The target was a PadR family transcriptional regulator from Actinoplanes.

Target sequence: MPEPTLLILTALSAQPLHGYGIVQSVLLLSGGEVKLRPGLLFGALDRLDQQGLIAVDREDEVGGRVRRYYRLSDRGAAVLAAQPRPRATVAVRPSLAGGAA

Starting antibody Fv, with heavy (H:) and light (L:) chains each numbered sequentially and target residues left unprefixed: VH: QVQLVQSGAEVKKPGASVKVSCKASGYTFNTLNISWVRQAPGQGIEWMGWIIALVGLTNYAQKVQGRVTMTTDRSTSTAYMDLRSLRSDDTAVYYCARNLGGLSSDSDYYQAKQVWGQGTTVTVSS VL: DVVMTQSPLSLPVTLGQPASISCRSSQSLLEDDGDTDLNWFQQRPGQSPRRLIYKASNRASGVPDRFSGSGSGTDFTLKISRVEAEDVGFYYCMQTLGRTRTFGGGTKVEIK

Backbone model:
Amino acid sequence: MPEPTLLILTALSAQPLHGYGIVQSVLLLSGGEVKLRPGLLFGALDRLDQQGLIAVDREDEVGGRVRRYYRLSDRGAAVLAAQPRPRATVAVRPSLAGGAA
Amino acid sequence: QVQLVQSGAEVKKPGASVKVSCKASGYTFNTLNISWVRQAPGQGIEWMGWIIALVGLTNYAQKVQGRVTMTTDRSTSTAYMDLRSLRSDDTAVYYCARNLGGLSSDSDYYQAKQVWGQGTTVTVSS
Amino acid sequence: DVVMTQSPLSLPVTLGQPASISCRSSQSLLEDDGDTDLNWFQQRPGQSPRRLIYKASNRASGVPDRFSGSGSGTDFTLKISRVEAEDVGFYYCMQTLGRTRTFGGGTKVEIK
Repeated sequence: MPEPTLLILTALSAQPLHGYGIVQSVLLLSGGEVKLRPGLLFGALDRLDQQGLIAVDREDEVGGRVRRYYRLSDRGAAVLAAQPRPRATVAVRPSLAGGAA
Repeated sequence: QVQLVQSGAEVKKPGASVKVSCKASGYTFNTLNISWVRQAPGQGIEWMGWIIALVGLTNYAQKVQGRVTMTTDRSTSTAYMDLRSLRSDDTAVYYCARNLGGLSSDSDYYQAKQVWGQGTTVTVSS
Repeated sequence: DVVMTQSPLSLPVTLGQPASISCRSSQSLLEDDGDTDLNWFQQRPGQSPRRLIYKASNRASGVPDRFSGSGSGTDFTLKISRVEAEDVGFYYCMQTLGRTRTFGGGTKVEIK
């Protein structure tokens, strides 16, 4: 599985997130070693959506701007669960969680 | 506070392997993200790679690709760097470090604090 | 990989005087979010390296304000406004663009 895909799916496995929340979660999950630039992020999100691995969860309005939240689809969850990896609980600070802002 | 404690010095013959350990302590989240660098005598610092334990992702410098494996053991909070087919020019002090990248924007992210191990001297001689 | 070139390789300095170290990258380190992925490290004799500067110009916690970083794009400078005896050692720039890291060749700072 390509690197940004695995980290993005892992971030979304905890909760739906908007783009900035995904960037912060991936930065946390990588211990500060991976930062997704906007072009890379939205290109990856478009690809994952087309593949049916993620979907738009909701859109809301924050400060007059539409904010799009993504969620892990059932297919995306299955793909992530099939990955060989160490047992871990995703550790996400509340300020990074979508809808917790 | 976070500390990284490395295994002791090693003397190896060419063609052998070495496995350096890096034990993390003081961690409140069970994530182990470690970078490895080395420094040959009288030389500058050379980056070898990093591992993101949570998802098992690794990235290696091209010079050592194919000869290095980085792993973690979450039950012991220990990272490992295994370097195979040793040559005399692998003689160096090997360091593990947390958050080598410095991509976190502030010190308020308490797991983003940079921490270095004490170094492990590996000598490769015939 | 991004190539990092430091100059000078050796920098003899006089106590109390300013010092300047240059670093050049083979491609821009500027990200589209405005961050510049350039770090500076100090390694004192017999010690592990420590980060002085991150994102080209931000001092790491505990670093004296006589250290400053500047530059963007491909050209970067570390300055020490007034060199002290404890500043002896090696200095390295390091890029963090993408997934890899590359250190510059290093600059040895020593007292004349």

All structures and effects described here are computed predictions, and none has been measured in an experiment.

## Trial 1: L:Glu31

L:Glu31→Asp shortened an acidic side chain in CDR-L1 that packed against Arg37 and formed a salt bridge with it. Predicted affinity fell sharply, and the starting design remained the template. The variant had no reliable pose. Aspartate keeps the charge but is a methylene shorter, so reach may have mattered in this setting.

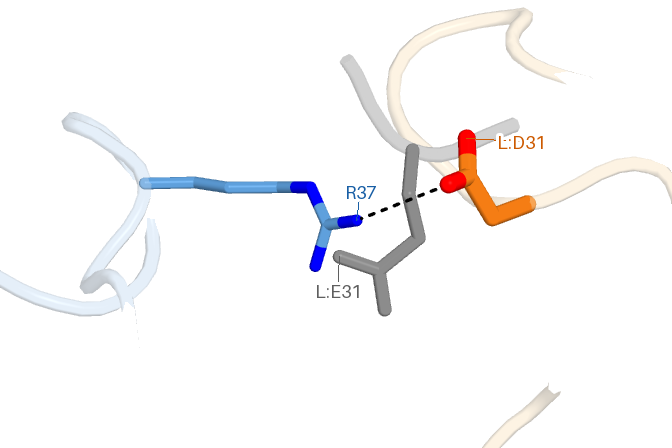
L:Glu31→Asp beside Arg37, with the old side chain in gray, the new one in orange and the target in blue. Only one of the repeated predictions is pictured each time, with dashes for its possible hydrogen bonds; the description keeps to bonds found in a majority of the models.

## Trial 2: L:Leu97

L:Leu97→Gln put a polar amide at a CDR-L3 position with no steady target contact. The modeled interface was plausibly more stable, and this variant became the template. The glutamine made no steady contact either, but H:Tyr110 now packed on Leu28 and L:Asp32 hydrogen-bonded to the Gly39 backbone. The benefit was probably indirect, perhaps through the way the loops settled.

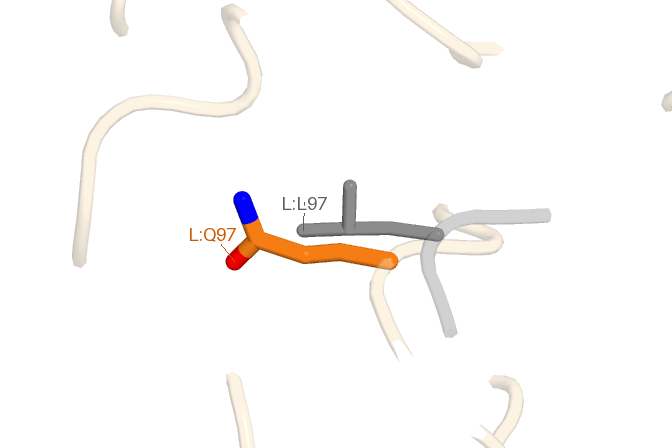
L:Leu97→Gln, with no target residue near enough to be drawn.

## Trial 3: Across the light chain

The substitutions were L:Glu31→Asp + L:Asp37→Tyr + L:Gly98→Glu + L:Arg99→Phe. In the template, L:Glu31 and L:Asp37 both paired with Arg37, L:Arg99 lay against Glu3, and L:Gly98 had no steady contact.

This combination was predicted to bind worse and was dropped. In a shifted pose, L:Asp31 kept the salt bridge, L:Tyr37 only grazed Lys35, L:Phe99 rested on Val34 and L:Glu98 found no partner. H:Asn33 lost Ser30 and Gly31, and H:Ser35 lost its hydrogen bond to Glu33. Those losses may have contributed, but no single substitution could be blamed.

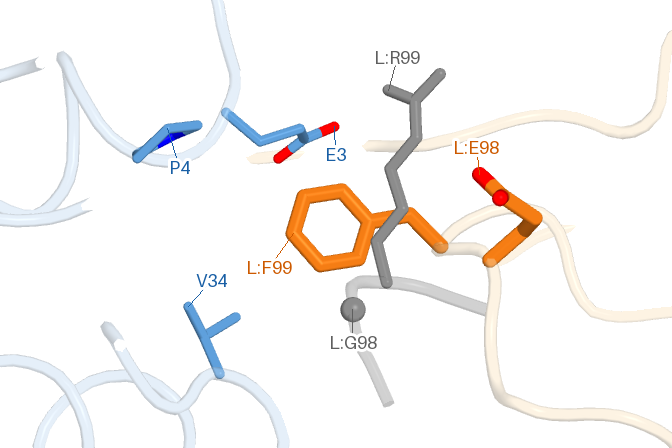
L:Arg99→Phe and L:Gly98→Glu, with Glu3, Pro4 and Val34.

## Trial 4: H:Asn33

H:Asn33→Leu replaced a CDR-H1 amide that sat against Ser30 and Gly31. It was predicted to impair binding severely, and the template was kept. No dependable pose emerged. Leucine is similar in size but its side chain cannot hydrogen-bond, a likely handicap beside a serine and the exposed backbone of a glycine.

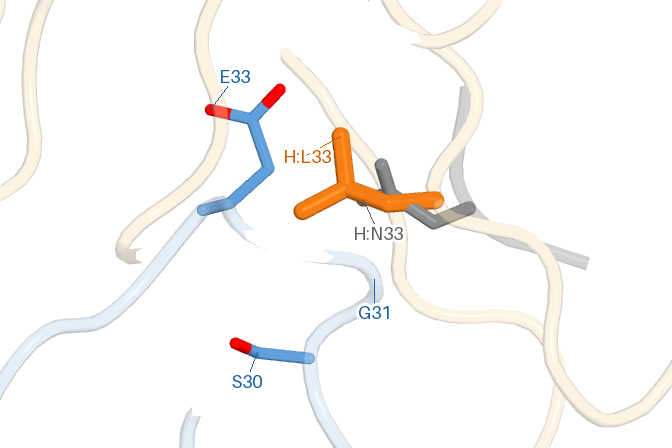
H:Asn33→Leu overlaid on the template's pose, near Ser30, Gly31 and Glu33.

## Trial 5: H:Asp106

H:Asp106→Tyr introduced an aromatic ring at a CDR-H3 position without a steady target contact. Modeling suggested much looser binding than the template's, so it was discarded. The variant could not be placed with confidence. Contacts did not explain this, though the small, charged aspartate may have supported the loop's shape.

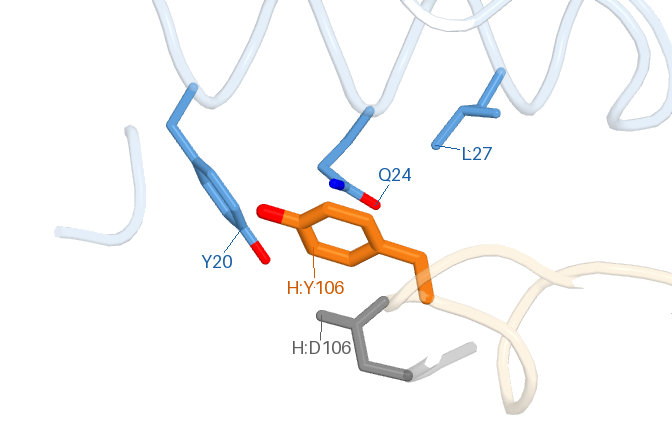
H:Asp106→Tyr overlaid on the template's pose, near Tyr20, Gln24 and Leu27.

## Trial 6: H:Asp106 again

H:Asp106→Met tried a flexible, nonpolar side chain in place of the same noncontacting aspartate. Predicted affinity slipped, and the template stayed. Methionine reached Gln24, but H:Leu103 lost its packing on Glu33, Val34 and Lys35. Both replacements here were larger and uncharged, and both may have disturbed how CDR-H3 presented its other residues.

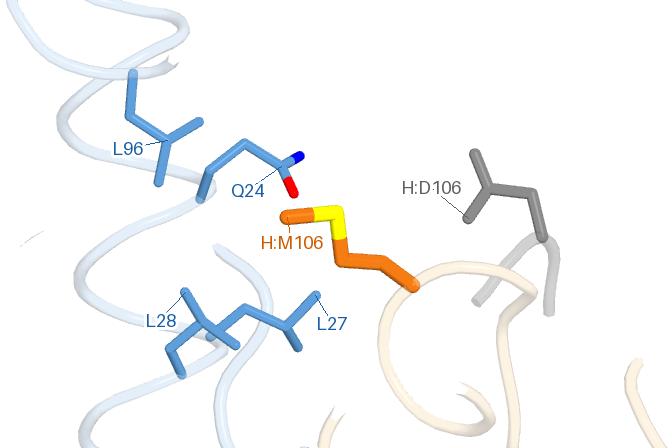
H:Asp106→Met in the variant's pose, with Gln24, Leu27, Leu28 and Leu96.

## Trial 7: Back to L:Glu31

L:Glu31→Ser exchanged the glutamate paired with Arg37 for a small, neutral residue. The modeled interface was plausibly far less stable, and the substitution was rejected. There was no trustworthy pose to inspect. With both serine and aspartate faring badly alone, this arrangement of CDR-L1 seemed to rely on a long acidic side chain.

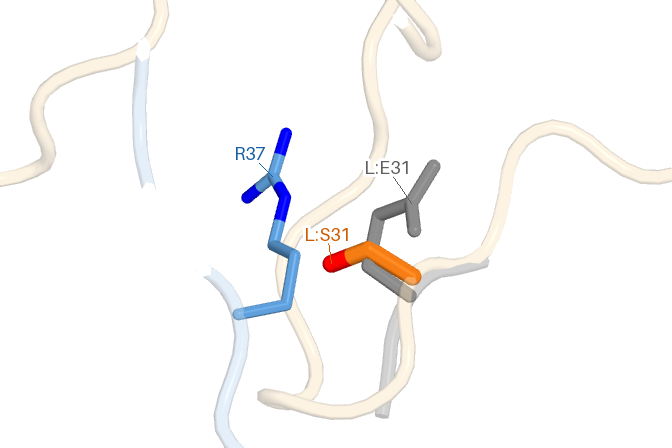
L:Glu31→Ser overlaid on the template's pose, beside Arg37.

## Trial 8: L:Asp33

L:Asp33→Gly removed a CDR-L1 side chain that formed salt bridges with Lys35 and Arg37 and packed on Pro38. With glycine, the binder was expected to bind far worse, so the template was retained. The complex had no well-defined pose. Glycine offered nothing to replace the charge pairing or packing, and may also have loosened the loop.

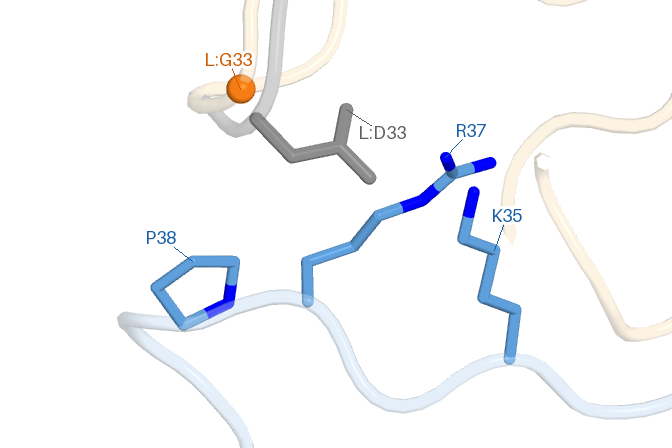
L:Asp33→Gly overlaid on the template's pose, with Lys35, Arg37 and Pro38.

## Trial 9: H:Gln111

H:Gln111→Tyr changed a CDR-H3 residue that had no steady hold on the target. It was predicted to improve binding, and the variant became the template. The tyrosine packed on Leu28 and Gly31 and hydrogen-bonded to the Leu28 backbone. A broad ring with a polar tip likely suited this helix end, where a nonpolar side chain lies beside accessible backbone.

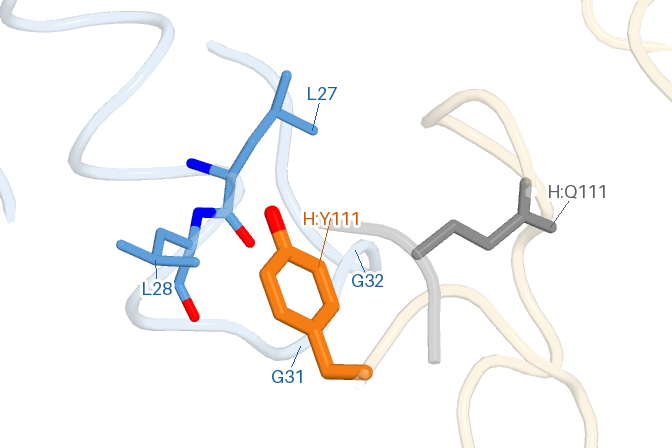
H:Gln111→Tyr in the variant's pose, with Leu27, Leu28, Gly31 and Gly32.

## Trial 10: The heavy loops and CDR-L3

This trial combined H:Phe29→His + H:Ile52→Met + H:Tyr111→Arg + L:Arg101→Trp. H:Phe29 had no steady contact, H:Ile52 packed on Ser30, and H:Tyr111 covered Leu28 and Gly31. L:Arg101 held Glu33 through both a salt bridge and a backbone hydrogen bond.

Modeling pointed to much looser binding, and none was kept. No credible pose was found. Removing the positive partner of Glu33 and the ring on Leu28 were both plausible causes, but their effects could not be separated from the others.

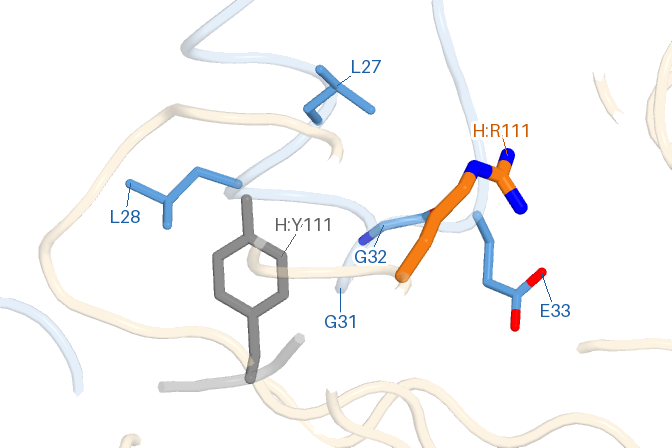
H:Tyr111→Arg overlaid on the template's pose, near Leu27, Leu28, Gly31, Gly32 and Glu33.

## Trial 11: L:Arg99

L:Arg99→Tyr replaced a CDR-L3 arginine that packed against Glu3 and formed a salt bridge with it. Computed affinity declined, and the template was unchanged. The pose shifted, with the tyrosine on Met1, Pro2 and Val34. H:Trp50 and H:Leu57 gained Pro2, and H:Trp50 hydrogen-bonded to Glu33. However, H:Leu57 left Glu3 and Leu7, and H:Val55 left Thr10. In this background, the new contacts apparently did not repay the lost salt bridge and helix packing.

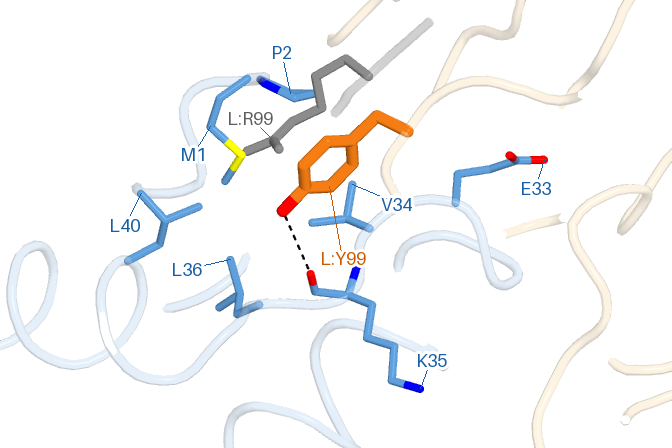
L:Arg99→Tyr, with target residues including Met1, Pro2 and Val34.

## Trial 12: Back to L:Asp33

L:Asp33→Tyr swapped the aspartate that bridged Lys35 and Arg37 and touched Pro38 for an aromatic residue. The predicted interface was plausibly much less stable, and the variant was set aside.

The ring did find a site, packing on Tyr20, Val23 and Pro38, and the residue hydrogen-bonded to the Leu36 backbone. As the pose moved, L:Glu31 paired with Lys35, H:Leu103 gained Leu27 and H:Tyr109 gained Arg93. Meanwhile H:Asn33 lost Gly31, H:Val55 lost Thr10 and H:Leu57 lost Leu7. The tyrosine had given up the aspartate's salt bridges, perhaps for a pose that the rest of this binder fitted poorly.

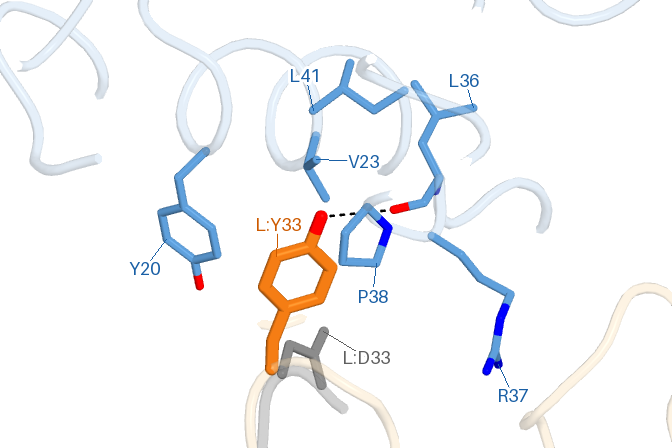
L:Asp33→Tyr in the variant's pose, with target residues including Tyr20, Val23, Leu36 and Pro38.

## Trial 13: H:Tyr110

H:Tyr110→Leu altered a CDR-H3 residue that had no steady contact in the current template. The variant was predicted to bind worse and was not adopted. The leucine and H:Tyr109 both packed on Arg93, and H:Leu54 reached Ala88, while H:Tyr111 lost Gly31. The old ring may have helped position its neighbor, which would explain why extra contacts with the target's tail did not pay.

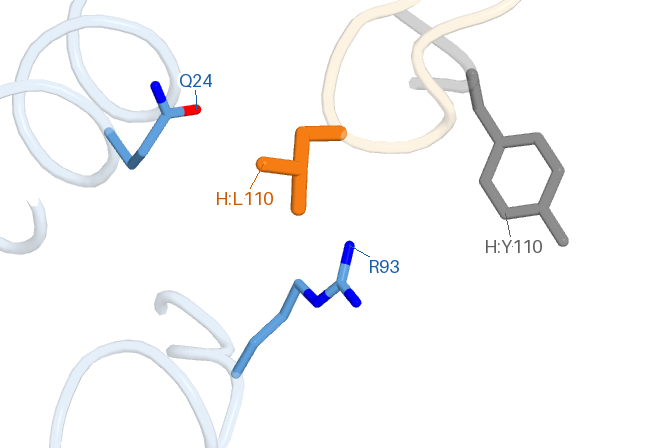
H:Tyr110→Leu in the variant's pose, with Gln24 and Arg93.

## Trial 14: CDR-H2, CDR-H3 and CDR-L1

Next came H:Leu57→Ala + H:Leu103→Asn + H:Tyr111→Lys + L:Asp37→Asn. H:Leu57 packed on Glu3 and Leu7, H:Leu103 on Glu33 through Lys35, and H:Tyr111 on Leu28 and Gly31, while L:Asp37 paired with Arg37.

Together they were expected to impair binding heavily, and the template stood. The model settled on no convincing pose. Stripping nonpolar surface and neutralizing an acid may have weakened several anchors at once, though their individual shares were unknown.

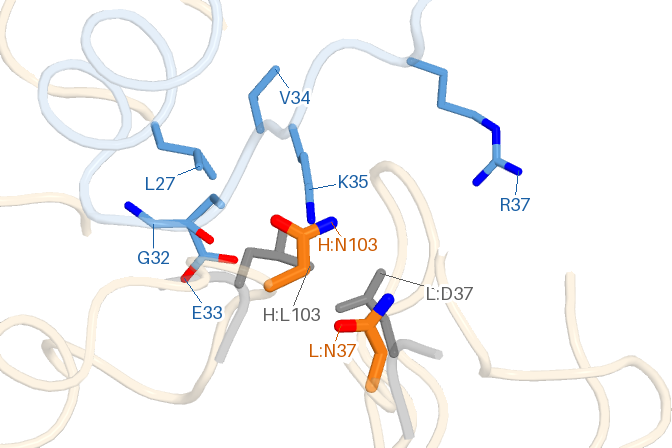
H:Leu103→Asn and L:Asp37→Asn, with Leu27, Gly32 through Lys35, and Arg37.

## Trial 15: CDR-H3 and the light loops

The set was H:Ser104→Gly + L:Glu31→Asp + L:Asp33→Tyr + L:Arg99→Tyr. H:Ser104 only brushed Leu27 and Gly32. The others formed salt bridges: L:Glu31 with Arg37, L:Asp33 with Lys35 and Arg37, and L:Arg99 with Glu3.

The modeled complex suggested tighter binding, and this variant became the template. In a shifted pose, L:Asp31 paired with Lys35. L:Tyr33 packed on Tyr20, Val23, Lys35, Leu36 and Pro38 and hydrogen-bonded to the Leu36 backbone. L:Tyr99 lay against Met1 and Arg37 and hydrogen-bonded to the backbone of Lys35 and Arg37.

H:Gly104 remained marginal, but its neighbor H:Leu103 gained a backbone-to-backbone hydrogen bond with Gly32. H:Leu57 and H:Asn59 picked up Pro2, while heavy-chain contacts with Gly31, Thr10 and Glu3 were lost.

Each light-chain substitution had lowered predicted binding when tried alone. Together they may have favored the same new pose, gripping the backbone from Lys35 to Arg37. The glycine could also have helped, but it was never tried separately.

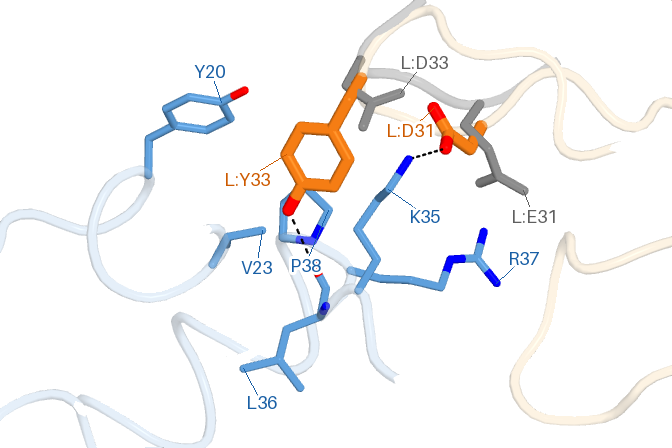
L:Asp33→Tyr and L:Glu31→Asp in the variant's pose, with Tyr20, Val23 and Lys35 through Pro38.

## Trial 16: Across the heavy chain

This variant carried H:Ser35→Leu + H:Leu57→His + H:Thr58→Val + H:Leu103→Gly. H:Ser35 hydrogen-bonded to Glu33, H:Leu57 packed on Pro2 and Leu7, and H:Thr58 grazed Pro2. H:Leu103 lay along Gly32, Glu33 and Lys35.

Predicted affinity dropped steeply, and the set was discarded. H:Leu35 touched Glu33 without a hydrogen bond, H:His57 packed on Glu3 and bonded to its backbone, H:Val58 had no steady contact, and H:Gly103 merely skimmed Leu27. H:Asn59 lost Pro2, and L:Tyr99 gained it but lost its backbone hydrogen bonds. A weaker hold on the Gly32 to Arg37 loop was a likely cause, though no substitution was isolated.

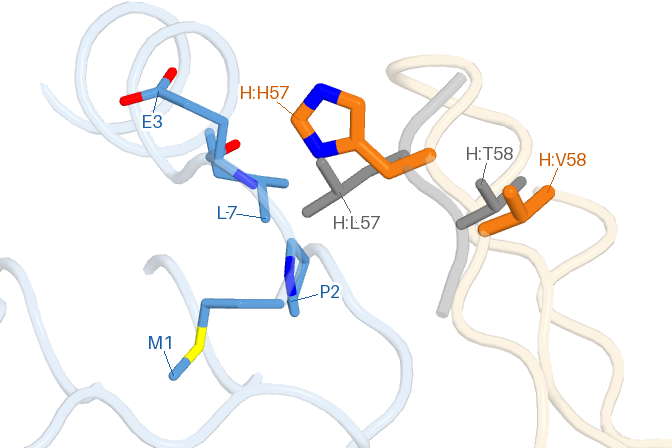
H:Leu57→His and H:Thr58→Val, with Met1, Pro2, Glu3 and Leu7.

## Trial 17: H:Leu103

H:Leu103→Lys placed a positive charge where leucine packed on Gly32, Glu33 and Lys35 and made a backbone hydrogen bond with Gly32. The modeled interface was plausibly less stable, so the leucine stayed.

Lysine still packed on Glu33 and Lys35, and H:Trp50 gained Glu33, but the Gly32 contacts vanished. L:Asp37 and L:Tyr99 lost their polar links to Lys35, and H:Leu57 lost Leu7. Leucine's nonpolar bulk probably fitted this loop better, and the added charge may have unsettled Lys35.

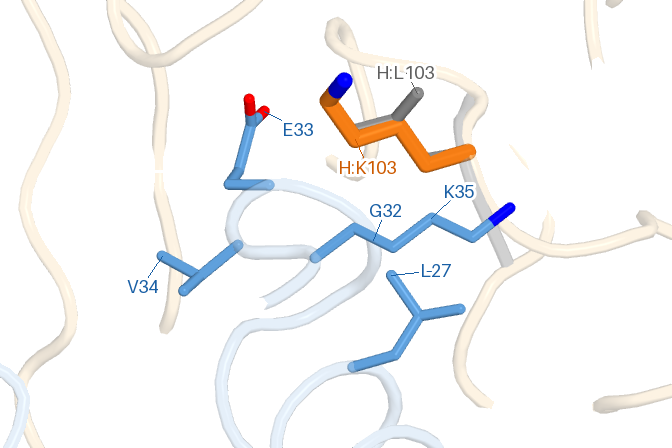
H:Leu103→Lys, with Leu27 and Gly32 through Lys35.

## Trial 18: CDR-H1, CDR-H2 and CDR-L1

The substitutions were H:Asn33→Gln + H:Val55→Phe + H:Asn59→Tyr + L:Asp37→Glu. H:Asn33 hydrogen-bonded to the Leu29 backbone and touched Ser30, H:Val55 packed on Leu6 and Leu7, H:Asn59 met Pro2, and L:Asp37 paired with Lys35.

This binder was expected to bind far worse, and the template was kept. It gave no reliable pose. Every replacement was larger than the original, so crowding was plausible, but it could not be traced to one position.

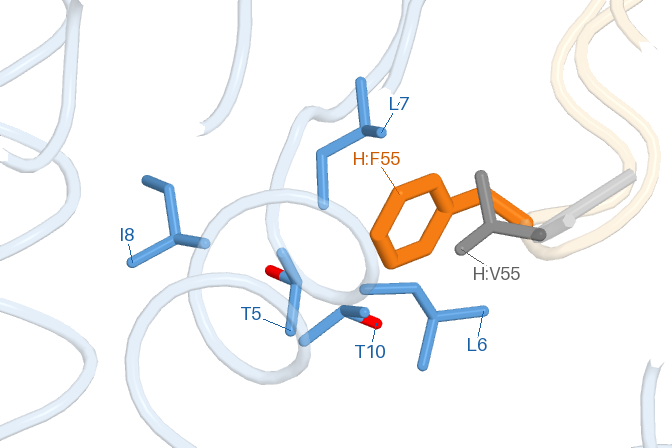
H:Val55→Phe overlaid on the template's pose, with Thr5 through Ile8 and Thr10.

## What the target wants

The best design came from trial 15 and carried H:Ser104→Gly + H:Gln111→Tyr + L:Glu31→Asp + L:Asp33→Tyr + L:Leu97→Gln + L:Arg99→Tyr. It was predicted to bind far better than the start, with moderate confidence in its modeled interface.

Final sequence: VH: QVQLVQSGAEVKKPGASVKVSCKASGYTFNTLNISWVRQAPGQGIEWMGWIIALVGLTNYAQKVQGRVTMTTDRSTSTAYMDLRSLRSDDTAVYYCARNLGGLGSDSDYYYAKQVWGQGTTVTVSS VL: DVVMTQSPLSLPVTLGQPASISCRSSQSLLDDYGDTDLNWFQQRPGQSPRRLIYKASNRASGVPDRFSGSGSGTDFTLKISRVEAEDVGFYYCMQTQGYTRTFGGGTKVEIK

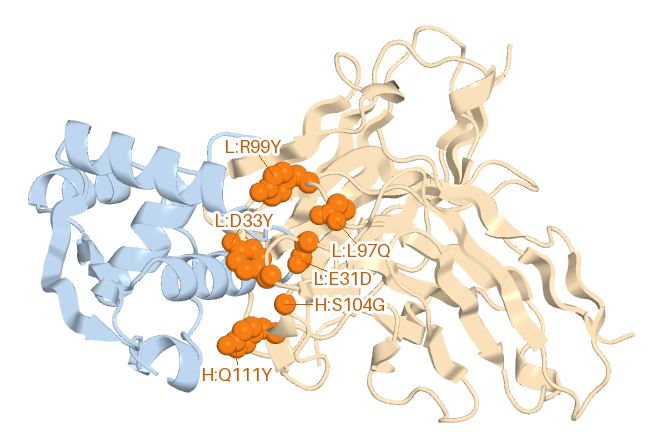
The final complex, with the target in pale blue, the binder in pale orange and the side chains that differ from the start as orange spheres.

The predictions favored a close grip on the loop from Gly32 to Arg37. Glu33 took a positive partner in L:Arg101 and hydrogen bonds from H:Ser35 and the backbone of H:Leu100 and H:Gly101, with nonpolar H:Leu103 alongside. The basic residues drew acids: L:Asp31, L:Asp35 and L:Asp37 for Lys35, and L:Asp32 for Arg37.

Tyrosine suited places that offered both packing and accessible backbone, with L:Tyr33 beside Tyr20, Val23 and Leu36, and L:Tyr99 along Lys35 to Arg37. These were favored only together with L:Asp31 and H:Gly104, whereas H:Tyr111 on Leu28 was predicted to help by itself. Aliphatic residues at H:52, H:54, H:55 and H:57 covered Ser30, Leu29, Leu6 and Leu7, next to a small amide at H:33.

The predictions disfavored leucine at H:33, lysine at H:103, and isolated changes to the CDR-L1 acids at L:31 and L:33. They also argued against bulky, uncharged replacements for H:Asp106 and against leucine for H:Tyr110, even though neither original residue held the target steadily when changed. New peripheral contacts were a poor trade when the hold on the central loop weakened.